The starting design is a 125-residue nanobody that sits against helices and loops of a DUF3791 domain-containing protein from Bacillota. All structures and binding effects described here are computed by a prediction model, and none is measured at the bench.

Target sequence: MSEQKKKIGFTVACVNEFAQQHNLSIQESFRYLFQFKGIAFIKENYEVEHTLDFGTIVEDLGILCRKNGGVL

Starting nanobody: QVQLQESGGGLVQAGGSLRLSCTTSGFTSSIASGSWFRQAPGEEREFVGAIRLDDGEKYYADSVKGRFTISRDNAKNTFYLQMNSLKTEDTAVYYCAALLIRRGSSGSNRLIYYWGQGTQVTVSS

A model of the two together, with the target as the first chain:
């Protein structure tokens, strides 16, 4: 299923970009994004977020996670 | 040794109020955020609210917004959760948590999570 593969690939890319911008390992980035609803945000907002540049995506993730108790 | 200790839980009638405290000790680094979570029997732990220490911004789950308020008293190393207009669905064990960011030996950031032991809040009709 091509659409599900696109969503999975996008999620992996977001986790990697978030890790790079916050100087985290990929494992720490995924744990953080999962804990603070970032993974859910990516899935629920795929239609908009996958059209944006990664700088904007990482900023949106930062804002969303902070509203759920995160600090990055 | 790092510790978080919740207090202030108890039994209260619906519509009532409680104030929870989370006293912190043993921290050698600054806490990045202080937060409250809750867990009812058979349910997953749920975010209630948080305060960021760098800018003082506060965040709340939609289910408690307008009824709960987080505050801090740095002199006492304590975070508070003021719970007003309590409902029976607020019944849960309430946990405070602290999140710290430390730079590891490799130069990358490490996220460190500390949890208290929990305090029971029971709201009766």
């Amino acid at each position: 299923m091509s659409e599900q593969k696109k969503k999975i690939g996008f999620t992996v890319a977001c986790v990697n970009e978030f890790a790079q911008q916050h100087n985290l390992s990929i494992q720490e980035s995924f744990r953080y994004l999962f804990q603070f609803k970032g993974i859910a945000f990516i899935k629920e907002n795929y239609e908009v977020e996958h059209t944006l540049d990664f700088g904007t995506i990482v900023e949106d993730l930062g804002i969303l996670c902070r509203k759920n108790g995160g600090v990055l | 040794q790092v510790q978080l200790q919740e207090s202030g839980g108890g039994l209260v009638q619906a519509g009532g109020s409680l104030r929870l405290s989370c006293t912190t000790s043993g921290f050698t680094s600054s806490i990045a955020s202080g937060s409250w979570f809750r867990q009812a029997p058979g349910e997953e732990r749920e975010f209630v609210g948080a305060i960021r220490l760098d800018d003082g911004e506060k965040y709340y789950a939609d289910s408690v917004k307008g009824r709960f308020t987080i505050s801090r008293d740095n002199a006492k190393n304590t975070f508070y959760l003021q719970m007003n207009s309590l409902k029976t669905e607020d019944t849960a064990v309430y946990y405070c948590a602290a999140l710290l960011i430390r730079r590891g030996s490799s130069g990358s950031n490490r996220l460190i999570y500390y949890w208290g032991q929990g305090t029971q809040v029971t709201v009766s009709s």

Numbering runs sequentially along each chain and follows no antibody scheme. In CDR3, Gly107 and Asn109 hydrogen-bond to target Asn23, and Asn109 also bonds to the backbone of target His22. Binder Leu111 rests on target Leu24 and Tyr32, and binder Tyr113 on target Phe36. Near the target's C-terminus, Val71 touches binder Ser33 and Leu99 and takes a backbone hydrogen bond from binder Arg52, which lies close to the like-charged target Arg66. Binder Tyr59 leans on Arg66, and framework Phe47 covers target Lys67, Asn68 and Gly69.

The first design combines R52D in CDR2 with N109I in CDR3 and ranks far worse than the start. It has no reliable placement on the target, so its new contacts cannot be read. Aspartate cannot donate arginine's hydrogen bond to target Val71, and isoleucine has no polar side chain to offer target His22. Either loss could matter.

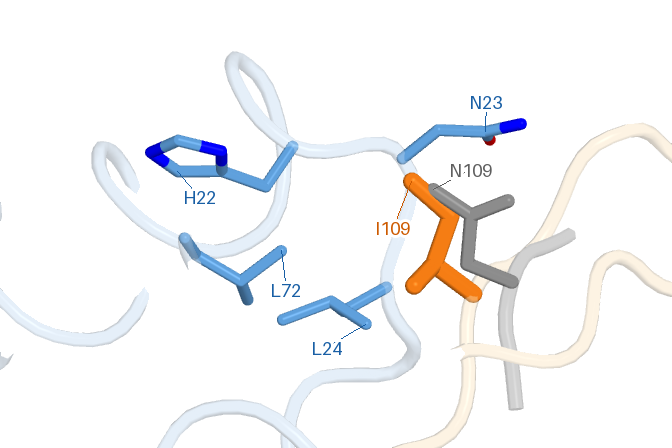
N109I laid onto the earlier pose near target His22 and Asn23, with the old side chain gray, the new one orange and target residues blue. Throughout, dashed lines are the polar contacts of just the one model drawn; only those that persist from model to model count as bonds in the text.

With L111Y alone, predicted affinity falls sharply. The binder's leucine lies against target Leu24 and Tyr32, whereas the tyrosine version finds no convincing pose. A longer, rigid ring with a polar tip probably fits this hydrophobic spot poorly.

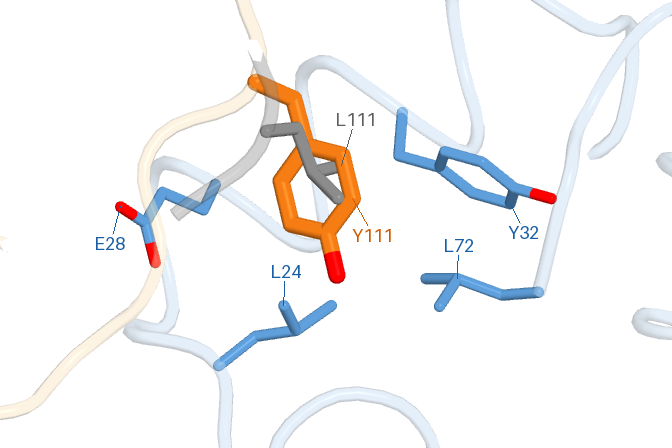
L111Y among target Leu24, Glu28, Tyr32 and Leu72.

A design carrying S33T and Y59F is predicted to bind worse. One swap adds a methyl group in CDR1 beside target Val71, and the other removes the hydroxyl from the CDR2 ring that meets target Arg66. Both are conservative, yet the placement becomes uncertain, and their effects cannot be separated.

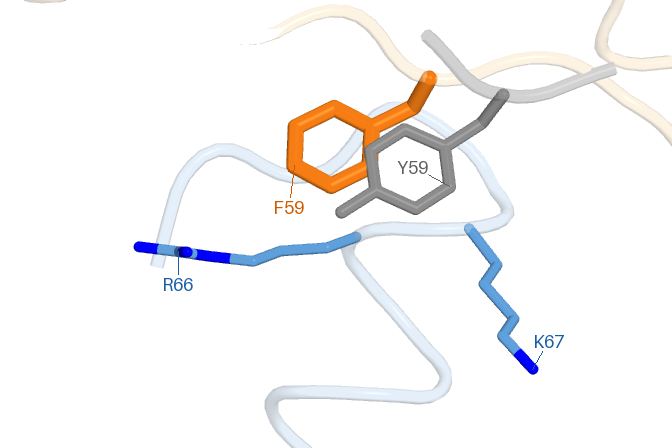
Y59F beside target Arg66 and Lys67.

S33D by itself ranks worse than the start. Serine sits against target Val71, and no dependable pose emerges with aspartate. A larger, charged group may be hard to accommodate next to that nonpolar side chain.

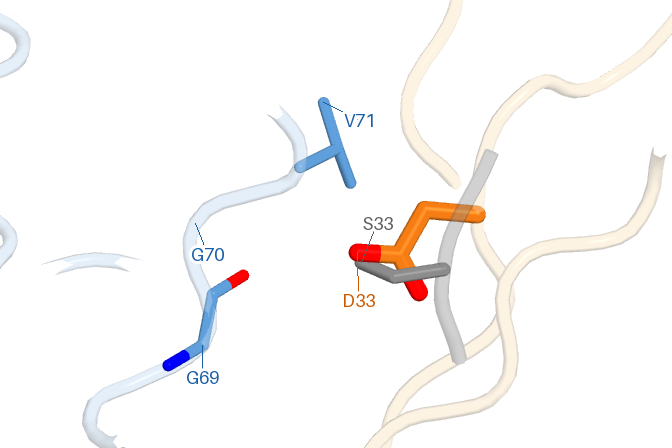
S33D next to target Gly69, Gly70 and Val71.

Together, R103L and L111D are predicted to destabilize the complex severely. Binder Arg103 only grazes target Asn23, while Leu111 makes hydrophobic contact with target Leu24 and Tyr32. Putting a carboxylate there is the likelier cause, although the swaps are not tested apart and the new geometry is unresolved.

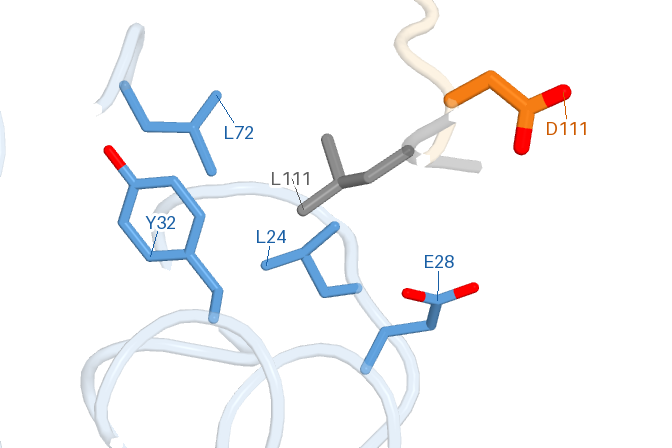
L111D laid onto the earlier pose, with target Leu24, Glu28, Tyr32 and Leu72.

The single swap S33F ranks far worse. Phenylalanine might seem a better partner than serine for target Val71, but the nanobody no longer settles into a clear position. Taken with the aspartate result, this suggests that binder position 33 has little room, whatever the polarity.

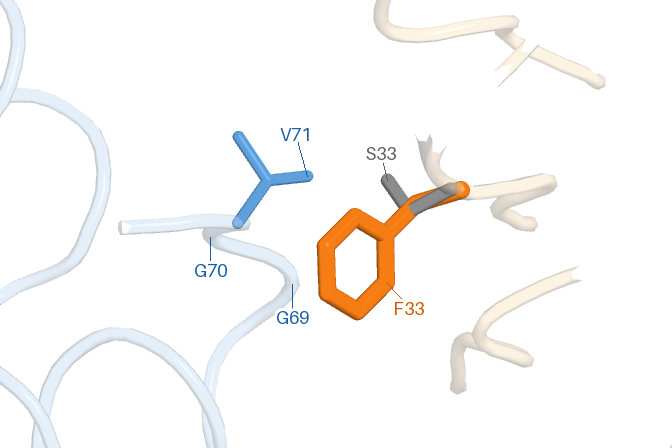
S33F superimposed on the earlier pose beside target Gly69, Gly70 and Val71.

Pairing S33M with N109E makes predicted affinity fall steeply. Methionine brings bulk to the contact with target Val71, and glutamate replaces the amide at target His22 and Asn23 with a longer, charged side chain that donates no hydrogen bond. The pose is too uncertain to show which matters more.

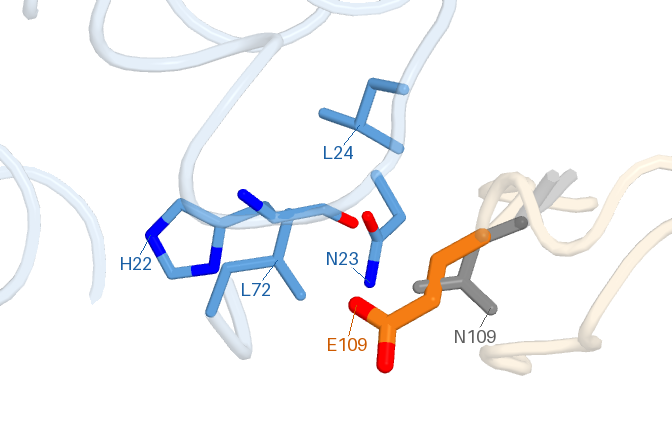
N109E near target His22, Asn23, Leu24 and Leu72.

G107H with N109S ranks worse, so the start remains the best design so far. Both original residues hydrogen-bond to target Asn23 through their backbones, and the replacements cannot be placed with confidence. Histidine may restrict a turn that glycine allows, or serine may be too short to reach target His22.

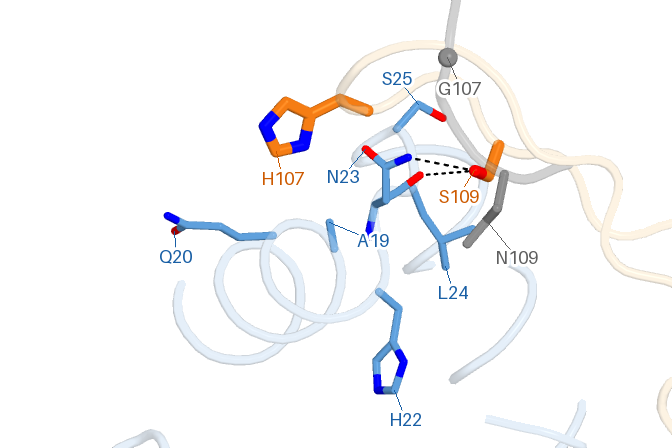
G107H and N109S along target His22, Asn23, Leu24 and Ser25.

The design with S108T and L111Y is predicted to bind much worse. Binder Ser108 only brushes target Asn23, and the leucine that meets target Leu24 and Tyr32 is replaced again, leaving no trustworthy pose. L111Y alone already causes a large drop, and threonine does not rescue it.

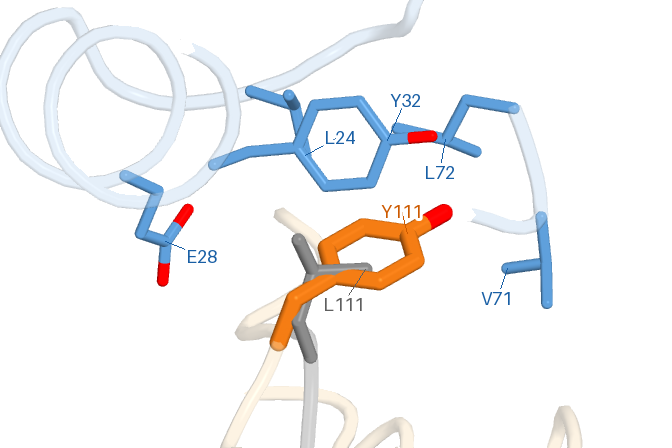
L111Y with target Leu24, Glu28, Tyr32, Val71 and Leu72.

With S108R and R110S, predicted affinity rises. Where serine skims target Asn23, the new Arg108 lies against target Leu24, plausibly using the long nonpolar stretch of its side chain. Binder position 110 makes only glancing contact with target Glu28 before and after. The added packing could explain the gain, though neither swap is isolated. Both are carried forward in the best design so far.

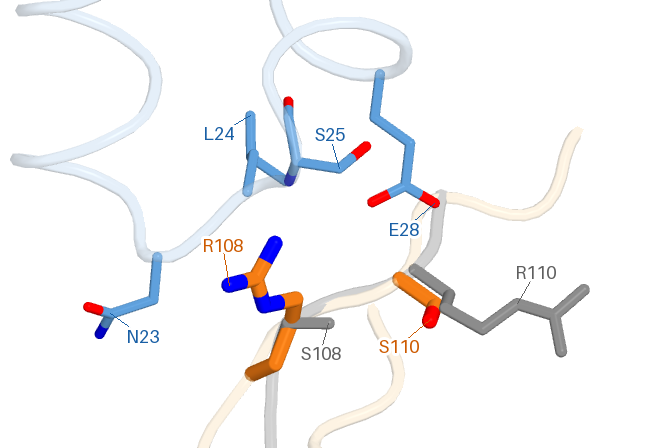
S108R and R110S beside target Asn23, Leu24, Ser25 and Glu28.

Adding N109Q and S110K to that design is predicted to destabilize the complex. Gln109 keeps asparagine's hydrogen bonds to target His22 and Asn23, and Lys110, like serine, hardly reaches target Glu28 despite its complementary charge. These contacts do not explain the loss.

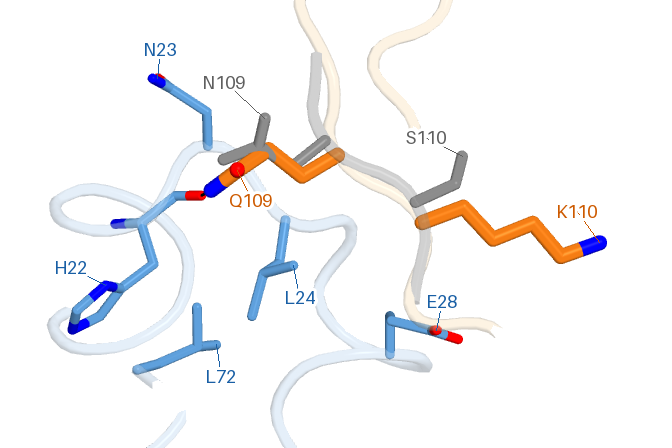
N109Q and S110K with target His22, Asn23, Leu24 and Glu28.

L99W combined with N109S ranks far below the best design so far. There, binder Leu99 touches target Phe36 and Val71, and tryptophan may be too large for the space. Serine also shortens the side chain facing target His22. Without a credible pose, both explanations remain tentative.

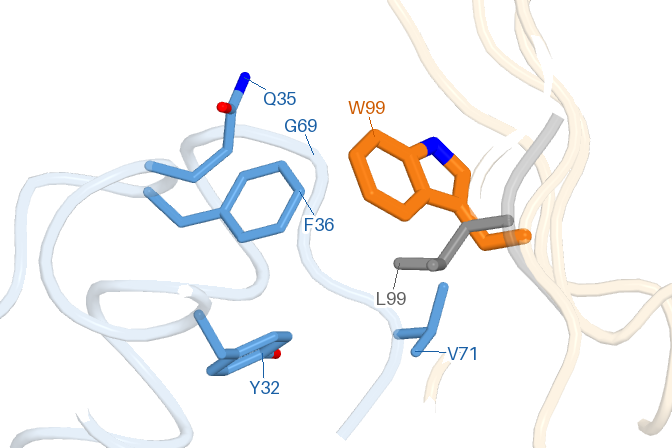
L99W near target Tyr32, Gln35, Phe36 and Val71.

For S33M plus N109T, the prediction is much worse binding. Binder Ser33 now only skirts target Gly69 and Val71, but that need not mean there is room for methionine. Threonine, branched close to the backbone, may also disturb the bonds to target His22 and Asn23. The modelled arrangement is too doubtful to confirm either idea.

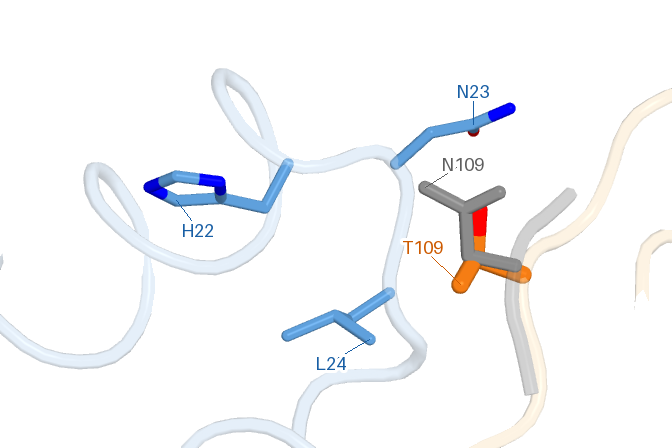
N109T beside target His22, Asn23 and Leu24.

L99G and L100A, neighbours in CDR3, are together predicted to stabilize the complex. Gly99 gives up leucine's packing on target Phe36 and keeps just a light touch on Val71. Ala100 also grazes Val71, where Leu100 has no consistent target contact.

The gains appear elsewhere. Binder Leu111 adds a backbone hydrogen bond to target Glu28, and bonds seen at the start return, from binder Arg52 to target Val71 and from binder Gly107 to target Asn23. Meanwhile, binder Ala32 loses its packing on target Val71, as does binder Arg108 on target Leu24. Smaller side chains may let the loop settle into better hydrogen-bonding geometry, though the credit belongs to the pair. Both swaps join the best design so far.

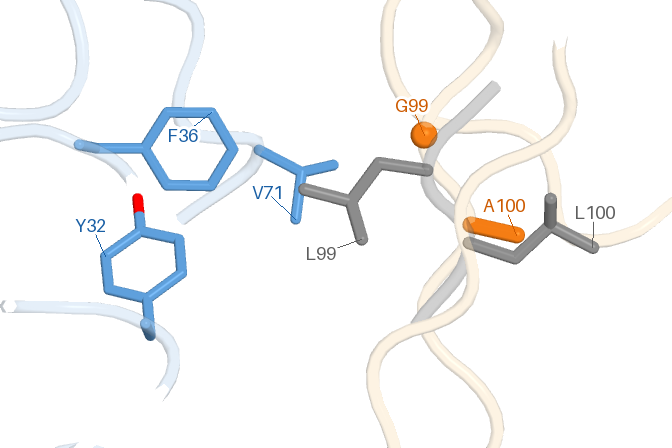
L99G and L100A near target Tyr32, Phe36 and Val71.

On this background, R52E with L111H ranks far worse. Glutamate could in principle attract target Arg66, but it cannot donate arginine's bond to the Val71 backbone. Histidine puts a polar ring where leucine nestles among target Leu24, Glu28, Tyr32 and Leu72. No clear binding mode remains, as with the other replacements of binder Leu111, so the effect of glutamate itself is unknown.

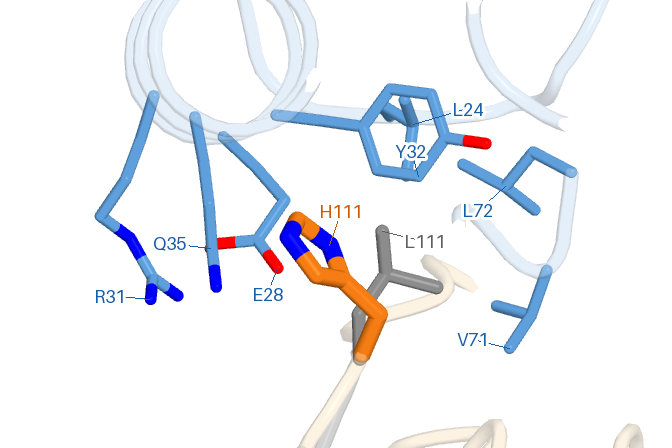
L111H among target Leu24, Glu28, Tyr32 and Leu72.

R52Y on its own is predicted to bind better and is kept. Arginine bonds to the backbone of target Val71 but holds a positive charge against target Arg66. Tyrosine instead hydrogen-bonds to the backbone of target Arg66 and Gly70, and lies against both residues and Val71. Binder Asp54 and Asp55 now form salt bridges with Arg66, and binder Leu111 extends its packing to Val71. A neutral ring probably relieves the repulsion and frees the target arginine to pair with these CDR2 acids.

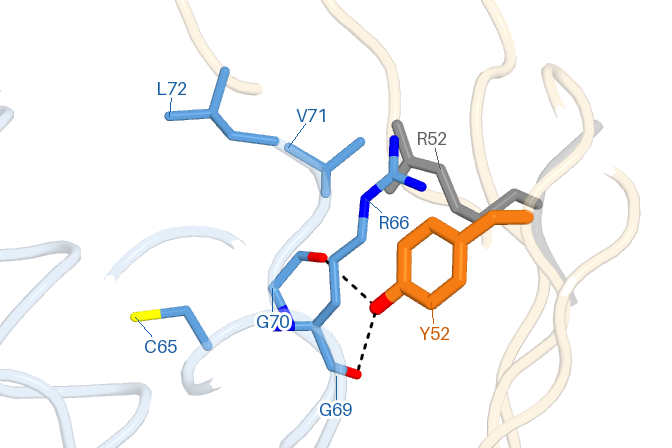
R52Y beside target Arg66, Gly70 and Val71.

The best design overall carries R52Y, L99G, L100A, S108R and R110S. It ranks far better than the start, and its interface is predicted with confidence.

Final nanobody: QVQLQESGGGLVQAGGSLRLSCTTSGFTSSIASGSWFRQAPGEEREFVGAIYLDDGEKYYADSVKGRFTISRDNAKNTFYLQMNSLKTEDTAVYYCAAGAIRRGSSGRNSLIYYWGQGTQVTVSS

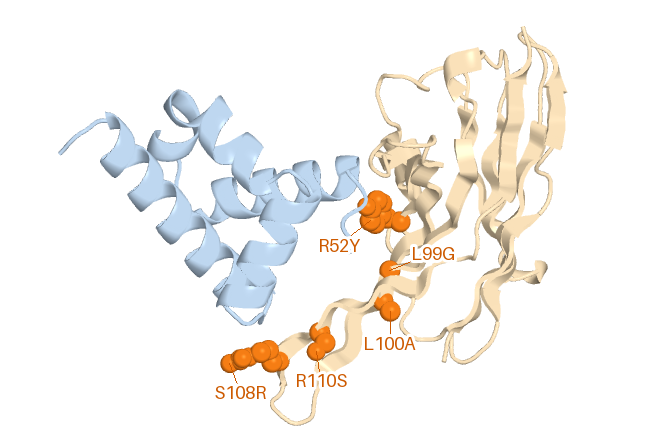
The whole final complex, with the target pale blue, the binder pale orange and side chains that differ from the start as orange spheres.

Against this target, the predictions favor a binder that holds both the loop around target Asn23 and the stretch from target Arg66 to Leu72. Between them, binder position 111 is best left as leucine, since every design with tyrosine, histidine or aspartate there ranks far worse. Binder Gly107 and Asn109 supply the hydrogen bonds to target His22 and Asn23. All designs replacing Asn109 lose ground, although each carries a second swap.

Around target Arg66, the predictions favor a neutral, hydrogen-bonding aromatic at binder position 52 and acids at 54 and 55. Binder Phe47, Tyr59, Ile101 and Tyr113 provide the surrounding aromatic and aliphatic packing. In CDR3, small residues at 99 and 100 are favored as a pair, as is Arg108 with Ser110. The changes to avoid are anything larger than serine at binder position 33, rings or charge at 111, and probably extra bulk at 99 or a positive charge facing target Arg66.